Designing a nanobody against CcmA

A lone histidine, at the end of a Gly-Asn-Gly loop, supplied the only aromatic ring in a site otherwise made of aliphatic, polar and charged residues. The site belonged to CcmA, the cytochrome c biogenesis heme-transporting ATPase of Gammaproteobacteria, and the binder was a nanobody. Nothing was measured in the laboratory: all structures and effects on binding were computed predictions.

Target sequence: MRLDVVGLHCTRGYRSLFSELAFTLEAGQLLLVEGHNGSGKTTLLKTLAGLREPDAGQVLWEQQQPIVWLGHSNGIKDDLTALENLQMMQVMAGADSLLRRDAKSCISTLERMGLAGNGHRFPRHFSAGMKRRLALCRLLLSSACLWILDEPQAALDKAGIQLFEALLAEHLAQGGSAIMTSHHHVGLQGSHIQRLLLAA

Starting nanobody: EVQLVESGGGLVQAGGSLRLSCAASGFTYPPNLMTWYRQAPGKEREWVAAIVGRRFTLYADSVKGRFTISRDNSKNTVYLQMNSLKPEDTAVYYCNVVVTDLRLRADDYWGQGTQVTVSS

Folding the sequences together gives this model.
């Protein structure tokens, strides 16, 4: 897995957010995107996720890869139970029979994310932290090699942050890659971390 | 015991319409996920449309605005209304139904498929 970004330019209205941005991301690497609020971090992540077109430049994949996206919004439907939200995530990830072949995948995902016993409940009854944990279940339900995450630790307590960091470390150790924003220190080895500062 | 029977496929000219049906019987619990998939020759099977729970619908980007999934619980039947058909919609269409028990264990069932062919 290799991603090359060359000469990337994005604007918001008439204002340039960044221009001539370039970097390379390889398997097992984390890219931390840093900068002040309004510097274009979310715009960059959405552009890399294919949710927005750049104004110039190219995002070049060695081989086109599926990705998983998690933005500021949890992407959770309040009118679906927690189980039904997981099923929605599995369908959108392209799974055709994974639920049957792994009869425990929903149970184990809820348990690993600290939501054991909540499969029948609706997220409108969840705390903000529980909703963020439910949103993060998409990471376990996808086989995507690239994670693009906009402040994934938001709303999590200390235990939730430690859980997320364990998931991220495991993903990187398996040769996966990630691009994320964070206002917190990420407790991983520095040799796997590339930092990209978006300056005004 | 559990049976899924797809029907409604056929040959149609581009711009035409077809309505697929998937009649389901033999379930102990009501299905909580019903999905239409398709597989063109030489390609991987891909999802097309799904109903999650009672009425939450999802569509793949390639079919949004042209296809509509629905269910009739009184007949245990799932439909796929396909409008403005294009040659690239040519595929075998499969119905998949998931039933989940109270312990969150799930079984899925597949129909045999129905051929849709869209000529130019």
């Amino acid at each position: 897995m290799r991603l090359d970004v060359v000469g990337l330019h994005c604007t918001r209205g008439y204002r340039s957010l960044f221009s001539e941005l370039a970097f390379t991301l390889e398997a097992g690497q984390l890219l931390l995107v840093e900068g002040h609020n309004g510097s274009g971090k979310t715009t960059l992540l959405k552009t890399l996720a294919g949710l927005r077109e750049p104004d110039a430049g190219q995002v070049l994949w060695e081989q086109q890869q599926p990705i998983v996206w998690l933005g500021h919004s949890n992407g959770i439907k309040d009118d679906l139970t927690a189980l039904e939200n997981l099923q929605m995530m599995q369908v959108m990830a392209g799974a055709d029979s994974l639920l049957r072949r792994d009869a425990k995948s929903c149970i184990s995902t809820l348990e690993r994310m600290g939501l054991a016993g909540n499969g029948h409940r609706f997220p409108r009854h969840f705390s903000a932290g529980m909703k963020r944990r439910l949103a993060l279940c998409r990471l376990l339900l996808s086989s995507a090699c690239l994670w693009i995450l906009d402040e994934p630790q938001a709303a999590l307590d200390k235990a939730g942050i430690q859980l997320f960091e364990a998931l991220l470390a495991e993903h990187l150790a398996q040769g996966g890659s990630a691009i994320m924003t964070s206002h917190h220190h990420v407790g991983l080895q520095g040799s796997h971390i590339q930092r990209l500062l978006l300056a005004a | 015991e559990v049976q899924l029977v797809e029907s409604g496929g056929g040959l149609v000219q581009a711009g035409g319409s077809l309505r697929l049906s998937c009649a389901a019987s033999g379930f102990t619990y009501p299905p909580n996920l019903m999905t239409w998939y398709r597989q063109a020759p030489g390609k991987e099977r891909e999802w097309v449309a799904a109903i999650v729970g009672r009425r939450f619908t999802l569509y793949a980007d390639s079919v949004k605005g042209r296809f509509t999934i629905s269910r009739d619980n009184s007949k245990n039947t799932v439909y796929l209304q396909m409008n403005s058909l294009k040659p690239e919609d040519t595929a075998v269409y499969y119905c998949n139904v998931v039933v989940t028990d109270l312990r969150l264990r799930a079984d899925d069932y597949w129909g045999q498929g129905t051929q849709v062919t869209v000529s130019s």

Residues were numbered sequentially along each chain, without an antibody numbering scheme. Each mutant was built from, and compared with, the best design so far, called the template.

T100V+L104Y changed two CDR3 residues, and the mutant was predicted to bind more tightly. Val100 lay against the target's Leu83, as threonine had. Leu104 had touched the target's Ile107 and Gly119; tyrosine kept both, reached Gly117 and His120, and hydrogen-bonded to the backbone of both glycines. Having no side chain, glycine leaves its backbone accessible to such partners. The binder's Leu102 also met His120, while its Asn32 lost a hydrogen bond to the target's Gln87. This comparison could not divide the credit, and both changes entered the template.

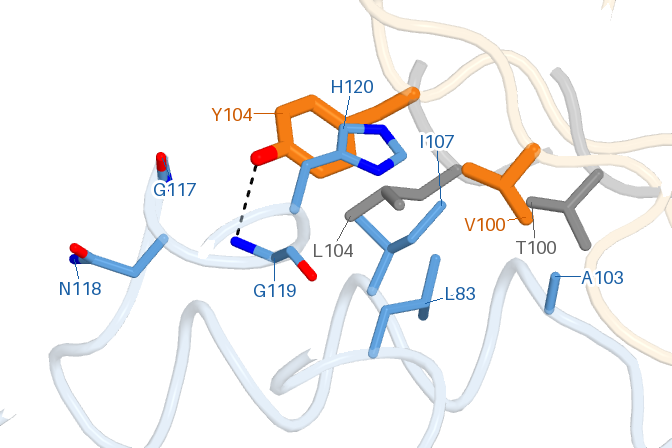
T100V+L104Y, with old side chains in gray, new ones in orange, and target residues including Leu83, Ile107 and Gly117 to His120 in blue. Here and below, any dashes link polar atoms that lie close in one sampled model; some don't hold up in repeat predictions, and the text doesn't count them.

V98H, also in CDR3, made the modelled interaction much weaker. Valine had only grazed the target's Gln87 and Ala103, and with histidine the nanobody could not be placed reliably. A larger, more polar ring may have been hard to accommodate there.

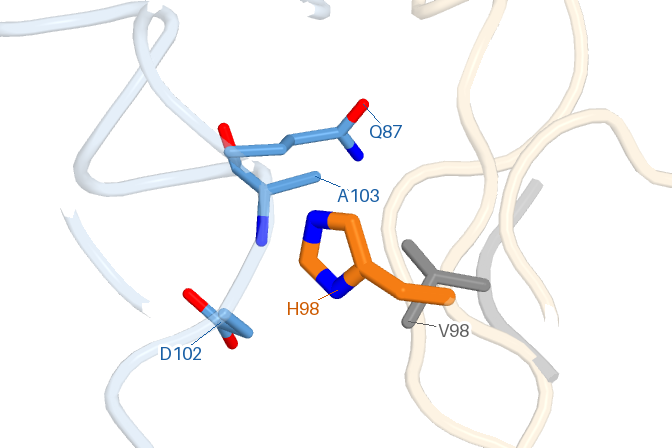
V98H laid onto the template's pose, beside target Gln87, Asp102 and Ala103.

With G53L in CDR2, the nanobody was far less likely to bind, by the model. Gly53 had sat just within reach of the target's Leu80 and Glu84, and the mutant gave no dependable complex. Leucine may have lacked room, or the loop may have needed glycine's backbone freedom.

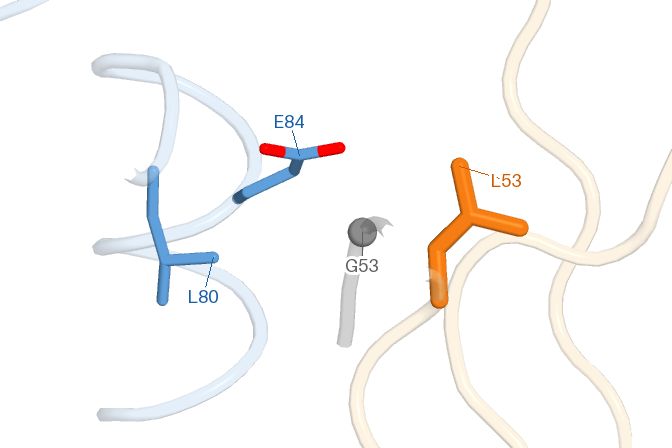
G53L beside target Leu80 and Glu84.

The CDR2 mutant L58F was predicted to bind much more weakly. Phenylalanine touched the same target residues as leucine had: Met88, Val91 and Met92. Nearby, the binder's Ala50 gained contact with Val91, and its Phe56 left Met88 and picked up the target's Asp79. The rigid ring perhaps disturbed its neighbours, but the contacts did not explain so large a loss.

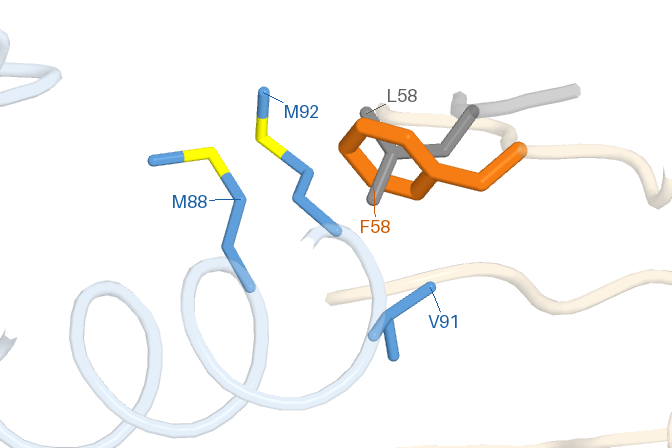
L58F with target Met88, Val91 and Met92.

F56W enlarged a CDR2 ring, and the modelled interaction got weaker. Phenylalanine had rested against the target's Lys77, Leu80 and Met88, whereas tryptophan kept only the first two. Methionine pairs well with aromatic rings, and the loss of this pairing in both F56W and L58F suggested that it mattered.

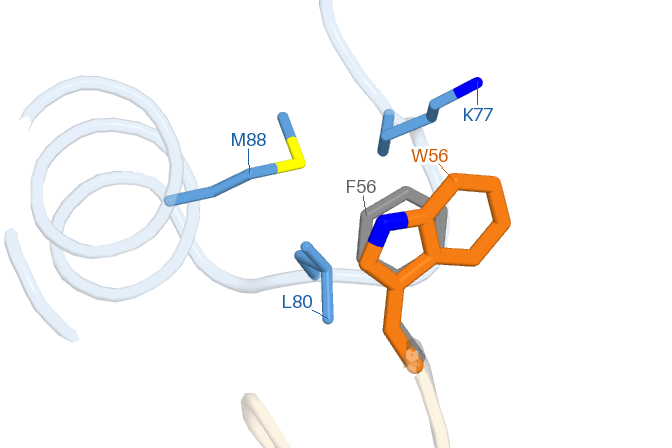
F56W with target Lys77, Leu80 and Met88.

V98Y+L102S left the nanobody much less likely to bind, by the model. In the template, Val98 had brushed the target's Gln87 and Ala103, and Leu102 had leaned on its His120. No trustworthy arrangement emerged for the mutant. Crowding at position 98 would agree with V98H, although shortening leucine to a polar serine could also have contributed.

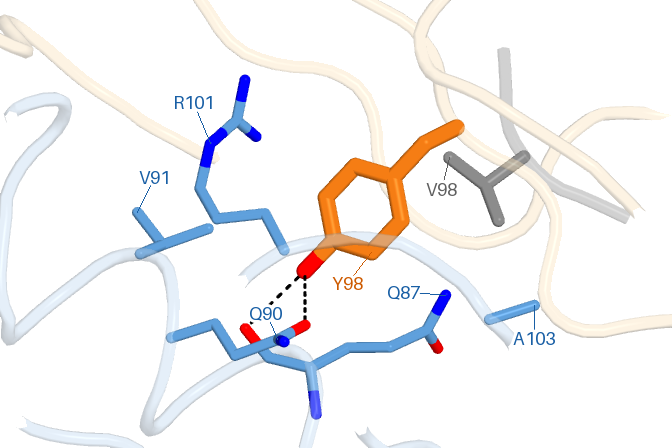
V98Y among target Gln87, Gln90, Val91, Arg101 and Ala103.

For G53F, predicted binding was far weaker. Glycine's marginal contact with the target's Leu80 and Glu84 gave way to a complex too uncertain to interpret. Aliphatic and aromatic replacements had now fared alike, suggesting that light contact here did not mean spare room.

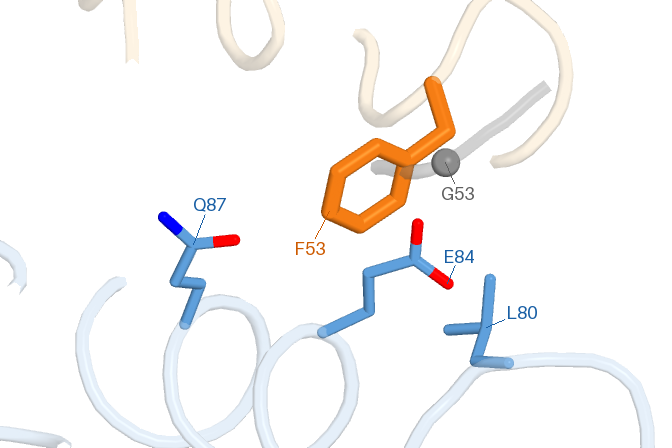
G53F near target Leu80, Glu84 and Gln87.

L33Y, in CDR1, greatly weakened the modelled interaction. Leucine had lain against Gln87 and Val91, one turn apart on a target helix, and the tyrosine mutant found no convincing position. The longer, stiffer side chain probably fitted poorly against that helix.

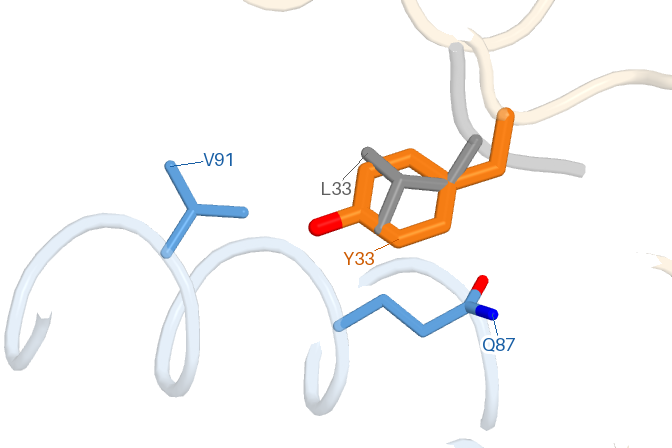
L33Y superimposed on the template's pose, with target Gln87 and Val91.

Y104F removed a single hydroxyl group, and the mutant was predicted to bind far more weakly. Tyrosine had contacted the target's Ile107 and His120 while hydrogen-bonding to the backbone of Gly117 and Gly119. With phenylalanine, the nanobody's placement became uncertain. Because the ring was unchanged, this comparison isolated the hydroxyl, which probably secured the side chain to the target loop.

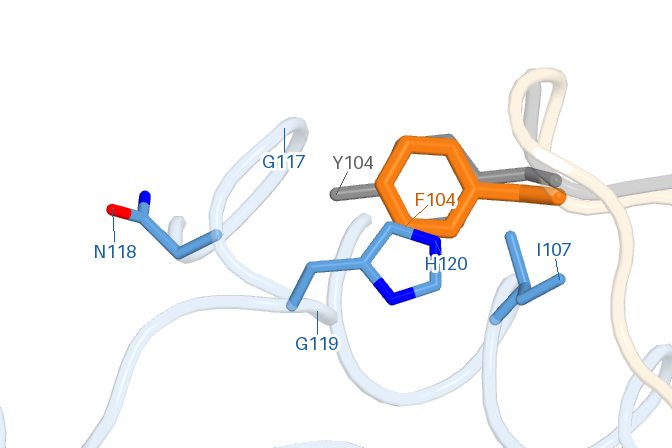
Y104F beside target Ile107 and the loop from Gly117 to His120.

By the model, Y104V made binding much less likely. No reliable complex remained to show new contacts. Valine is hydrophobic but short, and it presumably could neither span the target surface from Ile107 to His120 nor replace tyrosine's hydrogen bonding.

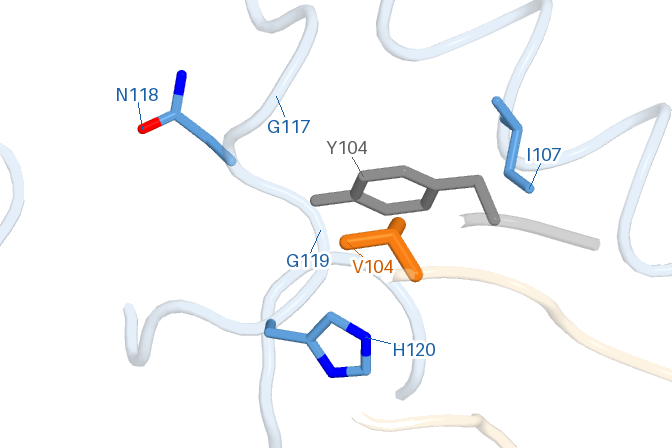
Y104V with target Ile107, Gly117, Asn118, Gly119 and His120.

The modelled interaction got far weaker with Y104D, and the mutant had no well-defined position on the target. Aspartate is polar, but its charged side chain cannot donate a hydrogen bond and offers little nonpolar surface to the target's Ile107. Polarity alone was apparently no substitute for a hydroxyl held at the end of a ring.

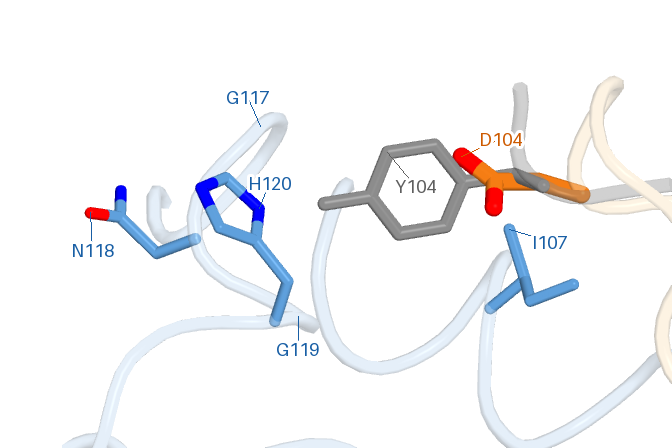
Y104D next to target Ile107 and residues Gly117 to His120.

T35Q lengthened a CDR1 side chain, and the nanobody was predicted to bind more tightly. Threonine had made no consistent contact, while glutamine just reached the target's Val91 and Arg101. Elsewhere, the binder's Tyr29, Tyr37 and Trp47 gained contacts with the target's His120, Leu98 and Arg101, respectively. The benefit may therefore have come from a small resettling of the interface. Gln35 was carried forward in the template.

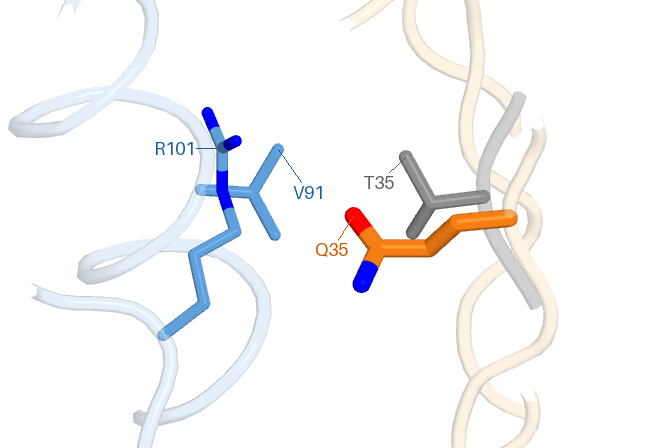
T35Q with target Val91 and Arg101.

A50I+V100Q made the nanobody far less likely to bind, by the model. The binder's Ala50 had skimmed the target's Val91, and its Val100 had nestled against the target's Leu83 and Ile107. The mutant could not be positioned with confidence. Isoleucine may have crowded the first spot, or polar glutamine may have suited the hydrophobic second one poorly; the two effects were not separated.

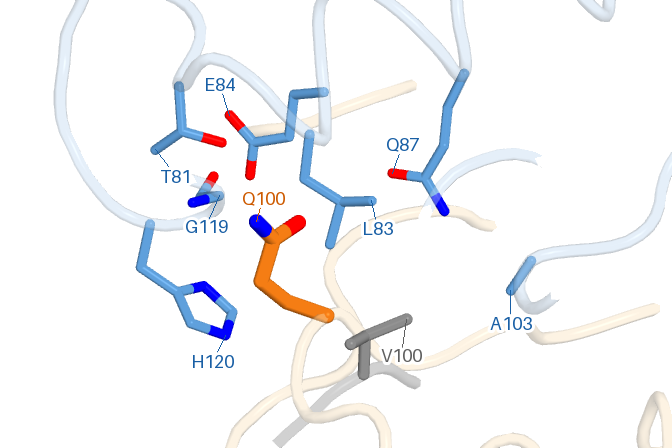
V100Q laid onto the template's pose, among target residues including Leu83, Glu84, Gln87 and His120.

With Y29Q in CDR1, the modelled interaction got stronger. Tyrosine had touched the target's His120, whereas glutamine made no lasting contact. However, the binder's Gln35 now hydrogen-bonded to the backbone of the target's Arg100, and its Tyr37 met the target's Ser97 and bonded to that backbone too. The binder's Tyr37 and Trp110 left the target's Leu98, and its Trp47 left Arg101. Giving up one contact may have let the nanobody settle better elsewhere. This mutant became the template.

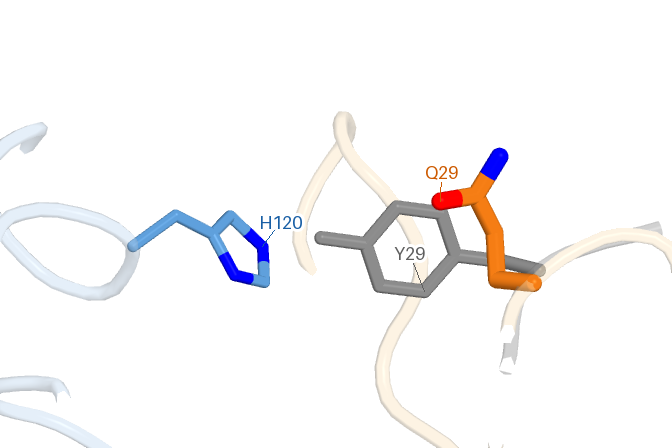
Y29Q and target His120.

The mutant A50Y+L102I was predicted to bind much more weakly. Ala50 had been in faint contact with the target's Val91, and Leu102 had rested on its His120; the new contacts could not be established. As in A50I+V100Q, bulk at position 50 was a plausible cause, but again a second change, here to a differently branched side chain, prevented a firm assignment.

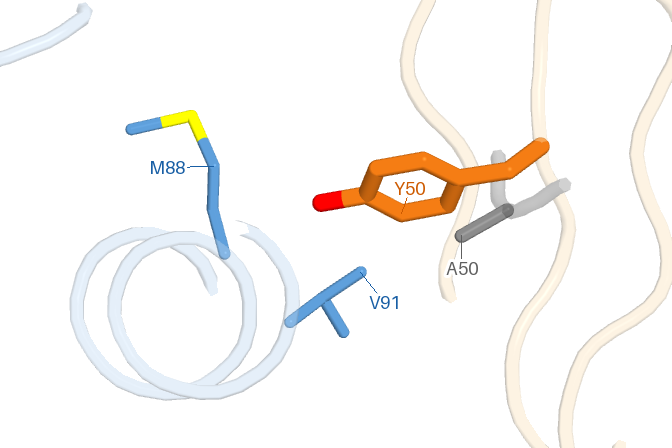
A50Y beside target Met88 and Val91.

After L33Y+V100H, binding was much less likely, by the model. The template's Leu33 had covered the target's Val91, and its Val100 had bridged the target's Leu83 and Ile107. With larger, more polar rings at both positions, no credible complex was found. L33Y had already been damaging alone in an earlier template, so the effect of histidine remained unknown.

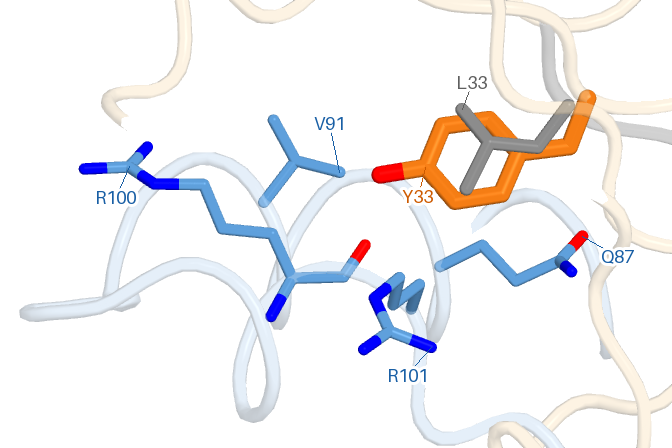
L33Y overlaid on the template's pose, with target Gln87, Val91, Arg100 and Arg101.

V100A+Y104W made the modelled interaction far weaker. Alanine lost valine's contact with the target's Ile107 and scarcely reached Leu83. Tryptophan still touched the target's Ile107 and Gly119, but lost Gly117, His120 and tyrosine's hydrogen bonds. The binder's Gln35 and Tyr37 also lost their bonds to the target backbone, although its Leu33 regained the target's Gln87. Either change could have been responsible, and the result agreed with the other replacements of Tyr104.

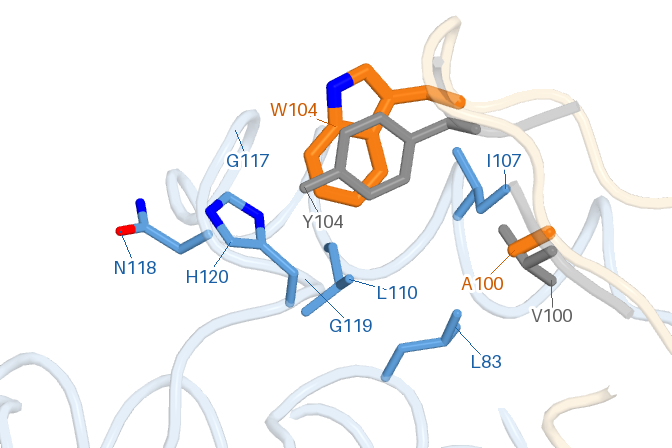
V100A+Y104W with target Leu83, Ile107, Leu110 and Gly117 to His120.

The best design overall was therefore Y29Q+T35Q+T100V+L104Y. It was predicted to bind far more tightly than the starting nanobody, and its interface was modelled with confidence.

Final nanobody: EVQLVESGGGLVQAGGSLRLSCAASGFTQPPNLMQWYRQAPGKEREWVAAIVGRRFTLYADSVKGRFTISRDNSKNTVYLQMNSLKPEDTAVYYCNVVVVDLRYRADDYWGQGTQVTVSS

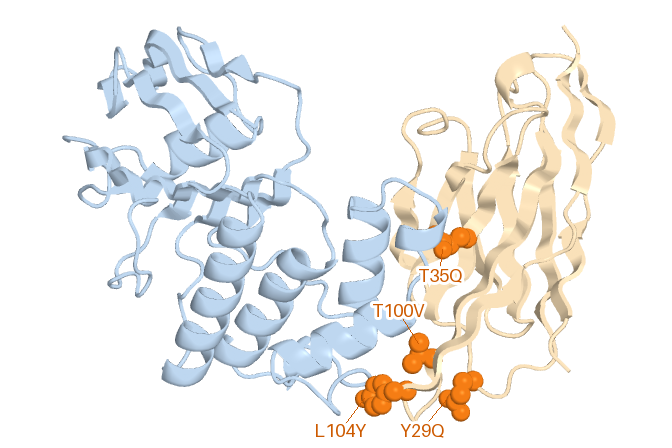
The whole final complex, with the target in pale blue, the binder in pale orange, and side chains that differ from the start as orange spheres.

The predictions favored, most clearly, a tyrosine at binder position 104, combining a ring that could lie against the target's Ile107 and His120 with hydrogen bonding to the backbone of Gly117 and Gly119. Beside it, the best design carried a compact hydrophobic Val100 against the target's Leu83 and Ile107, and Leu102 against His120, although neither position was varied alone. Over the target's hydrophobic stretch of Leu80, Met88, Val91 and Met92, the predictions preferred the binder's Leu33, Phe56 and Leu58 to the larger aromatics tried.

Polar contacts completed the favored interface. The binder's Gln35 and Tyr37 bonded to the target backbone at Arg100 and Ser97 once glutamine had replaced tyrosine at binder position 29. The binder's Arg55 and Asp108 formed salt bridges with the target's Asp79 and Arg101, respectively, though their contributions went untested.

The changes to avoid, by the model, were removing the hydroxyl of the binder's Tyr104, enlarging Leu33, Phe56 or Leu58, and adding bulk at Gly53, Val98 and possibly Ala50. At those last positions the predictions favored small side chains, even where contact with the target was slight.